The target was an AcrR family transcriptional regulator from Bacillales.

Target sequence: MKRKKLERPELMRVTEKLLLEQGYGGFNFSALSTLLEIGRSTLYEYYASKDDLIADYMNELMVNYTDELSTIVAHKDAKEQLLKLIELMIKYTHIHSILRIIPLLQSDSDVVTKMKQTFIEDHLHIIKKIIDIVENGKQANVIREEIPTDVLVNLLFNTINKPTSLKMDNQAWAKWVWEIIYIGIEPKGN

Starting binder sequence: MKVIYPEKLTITLLSFIKKVFELIEEYPDEKVIIRVKFGNAPITITLDGGKIKAEIDDDRALDYLVNYLSLEVKIEIELAEKEKR

Here is the predicted structure of the unmutated complex.
């Protein structure tokens, strides 16, 4: 009998799918192993509980978001930085649904505890980088200097999420969000 | 341990985040302890050598981070004993 080998990218993709479709309560190793076409015992070789797997997934989500954001921060063009930031925030719009799972985790394992602490630490860095992108845009005269940074950052967090009922892909949503926001923030008279 | 700010300074979350990174630059060789409440959920943040460490007792602190709008935080900032060289 040939045993299917568990690959981490497939595991994380199916984990995310199951969490988003079924929520915390519908997530279990029986459902997950069926979707992955593996034995349930194979999952237990890697993870003591579903909460440990969910914590590992959340850590990977934050690493991927932070890595992409760091690439944006390194970009030379301040206008392109701002556009790419909006696109990134929309790409990860599902992050809010995932965050609502964190209080539901029932394990107090070291893995889950560290995930919660690391998440806070990473979130502070992420918001600082977002502040820096806006400040850089003001210094480069891409964003009007009189616009308070706090107002713009709050607007970005409040307006970026696409309603799930809207039949528009994320790229089209990002384009319209960009056009509406940028007209309001660009320097006047150019 | 020294308390830099007196009790119960109330500021916006964005101002708090700016302050965290200002303290890292202002006290690069010292351990800084920040006691902050996101709503009523306490968090202890330790700044040590530019590293940020968070300790939470109440998972609701994570929910408040999702809702950045108008979140006001109460902070108390302390300088911990300086690490030996």
């Amino acid at each position: 009998m040939k045993r299917k080998k568990l690959e981490r990218p497939e595991l994380m993709r199916v984990t995310e799918k199951l969490l988003l479709e079924q929520g915390y309560g519908g997530f279990n190793f029986s459902a997950l192993s069926t979707l992955l076409e593996i034995g349930r015992s194979t999952l237990y070789e890697y993870y003591a509980s579903k909460d440990d797997l969910i914590a590992d997934y959340m850590n990977e989500l934050m690493v991927n978001y932070t890595d992409e954001l760091s690439t944006i921060v390194a970009h030379k063009d301040a206008k392109e930085q701002l556009l790419k930031l909006i696109e990134l925030m929309i790409k990860y719009t599902h992050i809010h649904s995932i965050l609502r799972i964190i209080p539901l985790l029932q394990s107090d394992s070291d893995v889950v505890t560290k995930m919660k602490q690391t998440f806070i630490e990473d979130h502070l860095h992420i918001i600082k980088k977002i502040i820096d992108i806006v400040e850089n845009g003001k210094q480069a005269n891409v964003i009007r200097e009189e616009i308070p940074t706090d107002v713009l950052v709050n607007l970005l967090f409040n307006t970026i999420n696409k309603p799930t009922s809207l039949k528009m892909d994320n790229q089209a949503w990002a384009k319209w969000v960009w056009e509406i926001i940028y007209i309001g923030i660009e320097p006047k008279g150019n | 341990m020294k308390v830099i700010y007196p009790e119960k300074l109330t500021i916006t979350l964005l101002s708090f985040i700016k302050k965290v990174f200002e303290l890292i630059e202002e006290y690069p060789d010292e351990k800084v302890i920040i006691r902050v409440k996101f709503g009523n959920a306490p968090i202890t943040i330790t700044l040590d050598g530019g590293k940020i460490k968070a300790e939470i007792d109440d998972d609701r602190a994570l929910d408040y981070l999702v809702n950045y709008l108008s979140l006001e935080v109460k902070i108390e900032i302390e300088l911990a004993e300086k690490e030996k060289r």

All structures and binding outcomes described here were predicted by computer, not measured.

## Step 1: positions 59 and 68

The binder edits D59->Q/Y68->V were predicted to impair binding relative to the starting design. D59, in helix 2, had rested against the target's K116 and formed a salt bridge with it. Glutamine stayed against that lysine but replaced the charge pair with a hydrogen bond. Loop position 68 had no consistent contact with the target as either tyrosine or valine, although the neighbouring L69 gained one with target I127. This step alone could not assign the loss to either edit, and the starting sequence remained the working design.

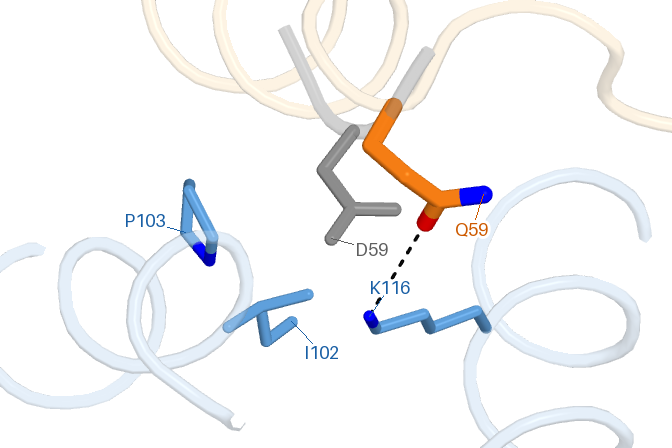
D59->Q is shown with the old side chain in gray, the new one in orange, and target residues I102, P103 and K116 in blue. The close-ups each come from a single predicted structure, whose polar contacts are dashed; only those that persist from model to model count as bonds in the text.

## Step 2: position 59

With D59->Q alone, predicted affinity was essentially unchanged. The salt bridge to target K116 again became a hydrogen bond, so a negative charge appeared dispensable here. That suggested the loss in step 1 came from Y68->V or from the combination, though direct contacts did not explain it. The edit was not kept.

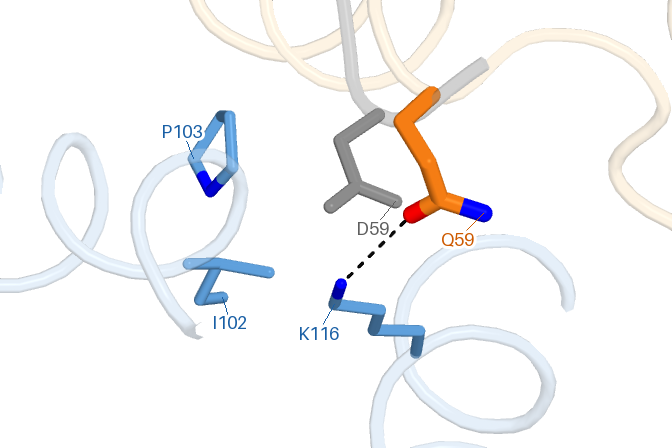
D59->Q is shown beside target residues I102, P103 and K116.

## Step 3: positions 18 and 69

K18->L/L69->D left predicted affinity about where it had been. In helix 1, leucine preserved the contact that K18 had made with target I131 but could not form its salt bridge to target D150. Loop residue 69 stayed peripheral, brushing target N154 as leucine and target R100, N158 and N161 as aspartate.

Other contacts shifted: binder L14 exchanged target V153 for I131, binder V66 and L71 reached target R100 and I127 respectively, and binder I17 left target K128. Gains and losses may have cancelled. Neither edit was carried forward.

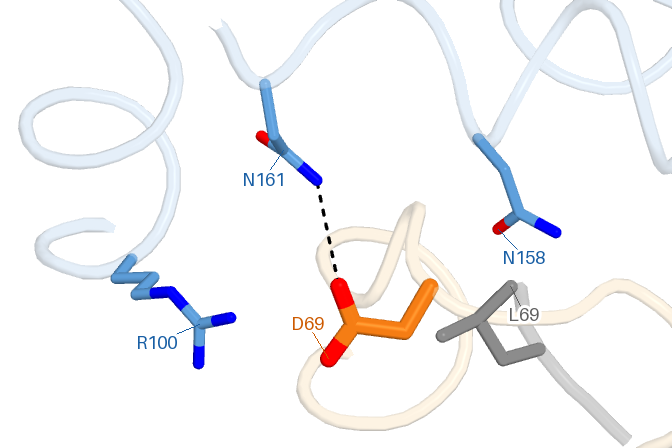
L69->D is shown near target R100, N158 and N161, with the old binder laid onto the new pose.

## Step 4: position 62

L62->I was predicted to improve binding. Both side chains sat in the same patch, made of target I102, K116, F119 and I120, and the only new contact was between binder I56 and target Q117. Isoleucine has the size and hydrophobic character of leucine but branches closer to the backbone, which may have seated helix 2 better in this sequence. The edit entered the working design.

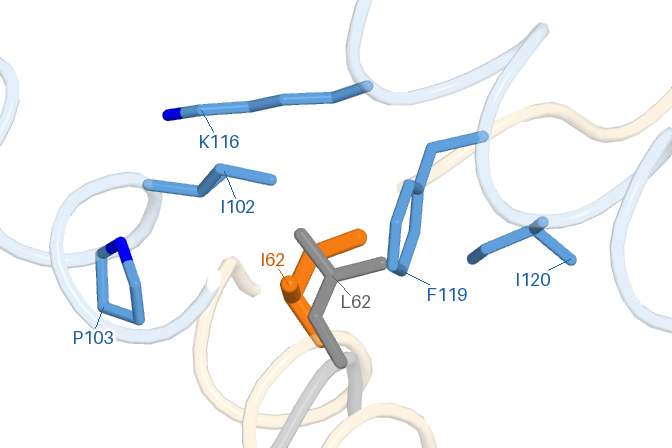
L62->I is shown among target residues I102, P103, K116, F119 and I120.

## Step 5: position 65

After L65->N, predicted affinity decreased sharply. This helix 2 leucine had lain against target F119, I120 and H123, whereas asparagine met target R100 instead. Binder I62 also lost target I102, K116 and F119, while binder Y64 moved onto I102 and F119 and binder Y68 onto target H123.

A small polar amide was probably a poor cover for this largely nonpolar surface, and the changed partners suggested that helix 2 had shifted as a result. L65 was retained.

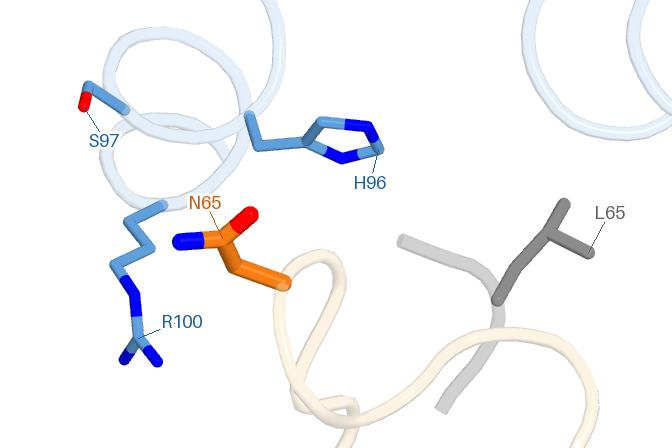
L65->N is shown near target H96, S97 and R100, with the old binder superimposed on the new pose.

## Step 6: positions 54 and 66

A54->H/V66->D was predicted to impair binding severely, and the binder could no longer be placed reliably on the target. A54, in strand 4, had fitted against target I120 and E121, with a backbone hydrogen bond to E121. V66, in helix 2, had touched target L99, R100 and F119.

Histidine may have been too bulky for the strand's close approach, and aspartate may have put a charge against nonpolar side chains. The two possibilities could not be separated, and both edits were dropped.

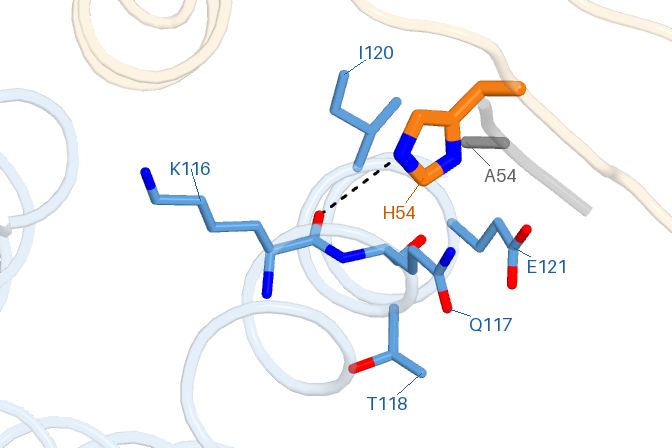
A54->H is shown with target residues K116, Q117, T118, I120 and E121.

## Step 7: positions 43 and 59

I43->L/D59->M made no clear difference to predicted affinity. Position 43, in strand 3, only grazed target I120 with either side chain. Methionine at 59 lost the salt bridge but still lay against target K116, plausibly along the lysine's hydrocarbon stem. As in step 2, the charge pair seemed optional. The working design stayed as it was.

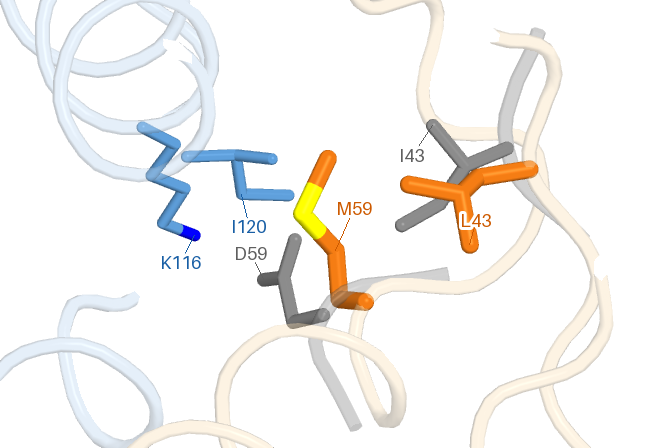
D59->M and I43->L are shown with target residues K116 and I120.

## Step 8: positions 18 and 42

With K18->R/P42->G, predicted affinity increased. Arginine kept the salt bridge to target D150, though in this structure it lacked the lysine's contact with target I131. Position 42, in strand 3, had no lasting target contact before or after. In helix 2, D59 gained target P103, L65 formed a backbone hydrogen bond to target H123, and V66 also reached H123. Binder I17, A54 and D63 lost their packing against target K128, E121 and P103, respectively.

Arginine's broad guanidinium group may have suited the carboxylate, or removing proline may have relaxed the strand. Neither edit was tested alone, and both joined the working design.

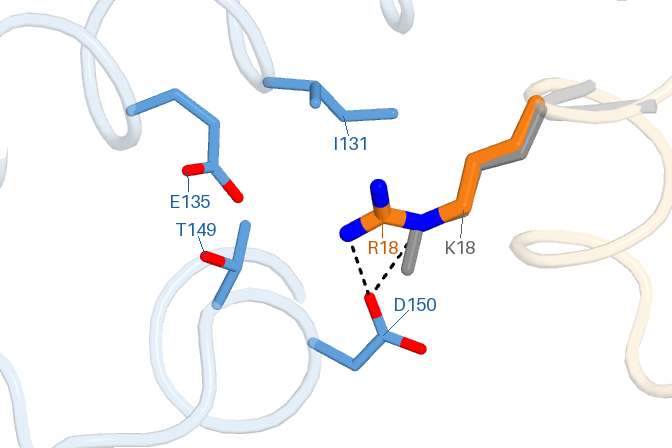
K18->R is shown with target residues I131, E135, T149 and D150.

## Step 9: positions 18 and 62

R18->Y/I62->E brought a large decrease in predicted affinity and left no trustworthy bound arrangement. Tyrosine could not reproduce the salt bridge to target D150, and glutamate introduced a charge where isoleucine had covered target I102, F119 and I120, beside K116. Since losing the salt bridge had been tolerated in step 3, the glutamate was the likelier cause, although the tyrosine ring could also have contributed. Both edits were discarded.

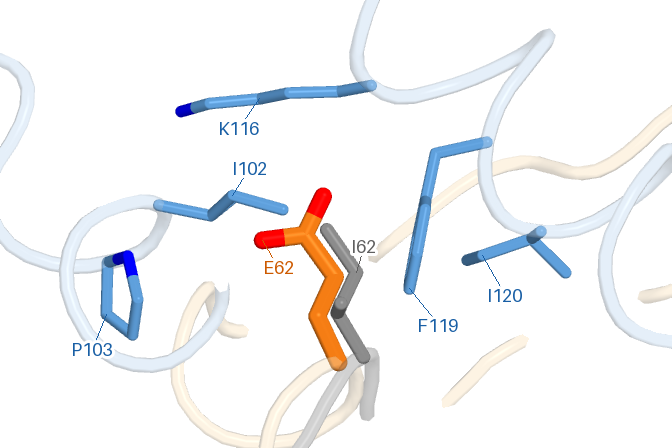
I62->E is shown with target residues I102, P103, K116, F119 and I120.

## Step 10: position 62

The reversion I62->L was predicted to leave binding about the same. Leucine met the same target residues, I102, K116, F119 and I120. Binder D59 gained target I102, while binder L65 lost its packing against target H123. The advantage of isoleucine in step 4 did not recur, so it may have depended on the surrounding sequence. I62 stayed in the working design.

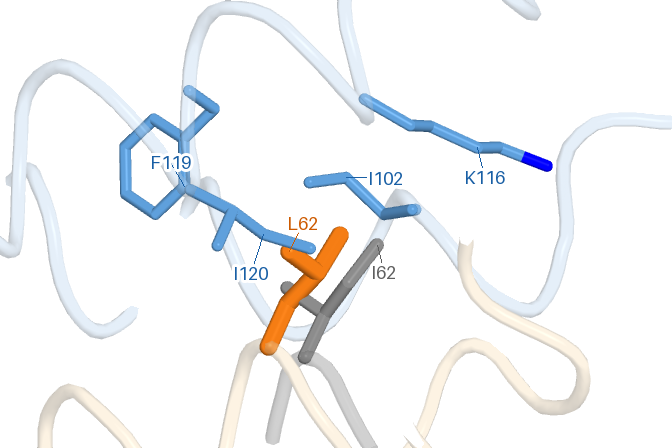
I62->L is shown among target residues I102, K116, F119 and I120.

## Step 11: positions 18 and 62

R18->H/I62->Y was predicted to impair binding greatly. Histidine touched target I131 but made no salt bridge to target D150. Tyrosine kept all of the isoleucine's partners and added a hydrogen bond to the backbone of target K116, while binder L65 ceased to lie against target H123.

An added hydrogen bond was thus no guarantee of a better design. The larger ring may have crowded helix 2, but the histidine could also have carried part of the cost. Neither edit was kept.

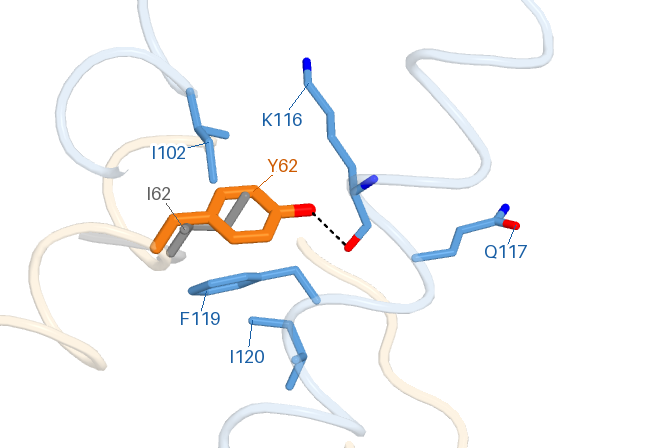
I62->Y is shown with target residues I102, K116, Q117, F119 and I120.

## Step 12: positions 16 and 52

Following F16->Y/I52->V, predicted affinity decreased steeply. I52, in strand 4, had rested on target L124 and H125, whereas the shorter valine only skimmed these and E121. Position 16, in helix 1, went from a marginal to a fuller contact with target L124. Binder S15 gained a hydrogen bond to target D150 and binder R18 a salt bridge to target E135, but binder V66 lost target H123.

The new polar contacts may have reflected a shifted helix 1 rather than a better fit. Either the thinner packing at 52 or the added hydroxyl at 16 could have been responsible, and the pair was rejected.

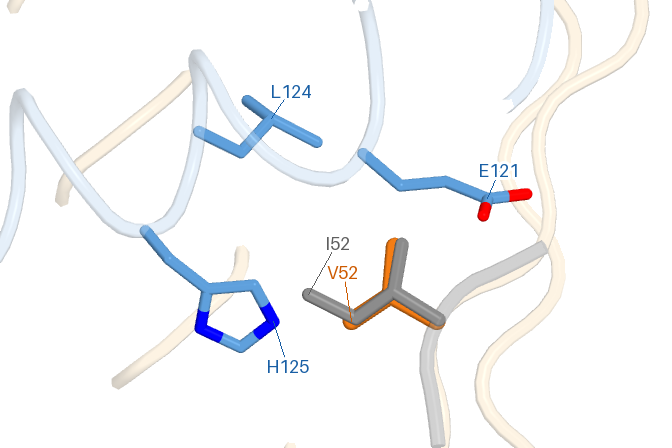
I52->V is shown beside target residues E121, L124 and H125.

## Step 13: positions 14 and 18

L14->V/R18->H decreased predicted affinity. Valine kept the leucine's partners, target I131, D150 and V153, while histidine again traded the D150 salt bridge for contact with I131. Binder I17 gained target K128 and I131, and binder N67 moved its hydrogen bond from target H96 to R100. Binder I52 and V66 lost target L124 and H123, respectively.

Both designs containing H18 had fared poorly, which suggested that histidine did not suit this site, but each carried a second edit. The working design was left unchanged.

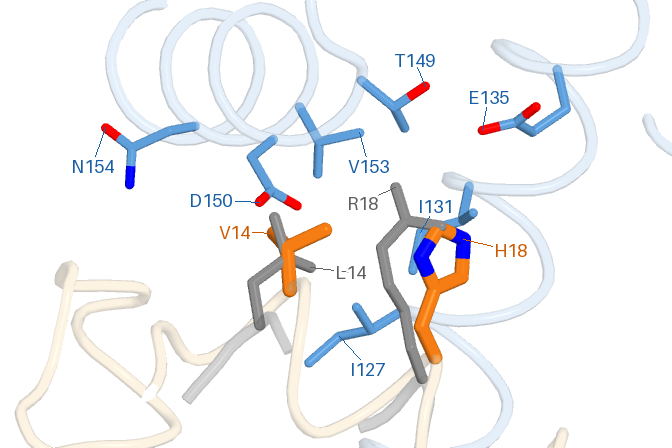
L14->V and R18->H are shown with target residues I127, I131, E135, T149, D150, V153 and N154.

## Step 14: positions 13 and 56

L13->N/I56->V was predicted to improve binding. Position 13, in helix 1, made no stable contact with the target in either form. I56, in strand 4, had leaned on target K116 and I120, whereas valine scarcely reached I120. The contacts did not explain the gain, and an effect on the binder's own fold was only a possibility. Both edits were carried forward.

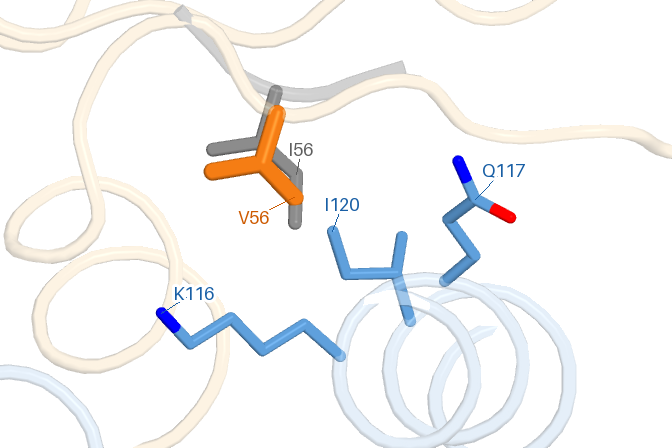
I56->V is shown near target residues K116, Q117 and I120.

## Step 15: positions 16 and 59

F16->Q/D59->Q caused a large decrease in predicted affinity, with no dependable placement of the binder. D59 had touched target P103 and formed a salt bridge with target K116, while F16 had only brushed target L124.

D59->Q had been neutral in an earlier sequence, so suspicion fell on F16->Q. The phenylalanine may have supported the binder's own core, which would also fit step 12, though it was never edited alone. Neither edit was adopted.

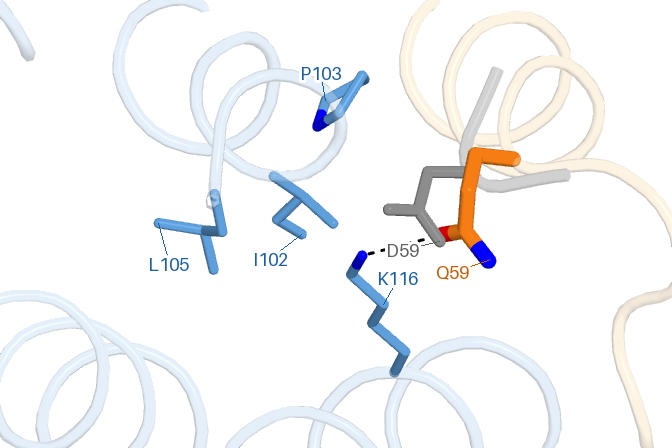
D59->Q is shown with target residues I102, P103, L105 and K116.

## Final design

The best design was the one from step 14, carrying L13->N/K18->R/P42->G/I56->V/L62->I. Its predicted binding was far better than that of the start, and its interface was modelled with confidence.

Final binder sequence: MKVIYPEKLTITNLSFIRKVFELIEEYPDEKVIIRVKFGNAGITITLDGGKIKAEVDDDRAIDYLVNYLSLEVKIEIELAEKEKR

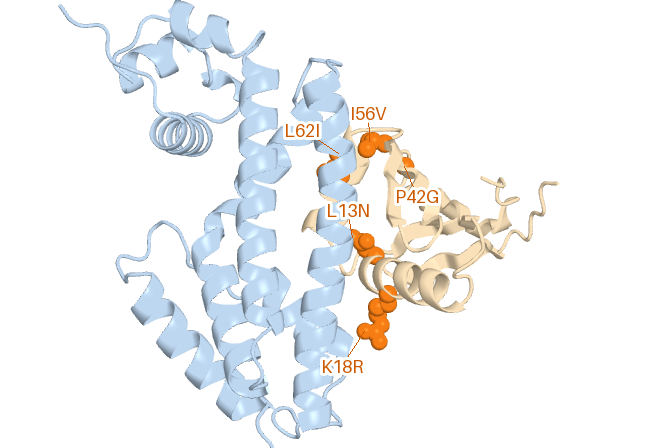
The whole final complex is shown with the target in pale blue, the binder in pale orange, and side chains that differ from the start as orange spheres.

## What this target wants from a binder

The predictions favored medium-sized aliphatic side chains on helix 2, covering target I102, F119, I120 and H123: isoleucine or leucine at 62, leucine at 65 and valine at 66. The clearest evidence was at 65, where a polar replacement alone was very costly. Alongside them, the binder's strands placed I43 and a small A54 against target I120, and I52 against target L124 and H125, with the A54 backbone hydrogen-bonded to target E121.

Helix 1 extended the nonpolar surface, with I17 on target L124 and I127, F21 on target L124, H125 and K128, and L14 on target D150 and V153. Binder R18 paired with target D150 and touched I131. At the edge, binder D63 and Y68 made polar contacts with target R100, binder N67 with target H96, and binder S70 with target N154, while binder L69 covered target I127 and F157. The separate contributions of these contacts were not established. The salt bridge from binder D59 to target K116 appeared replaceable.

The predictions disfavored asparagine at binder position 65. On the weaker evidence of paired edits, they also argued against acidic residues at 62 or 66, bulky rings at 54 or 62, histidine or tyrosine at 18, valine at 14, 52 or 68, and more polar replacements for F16.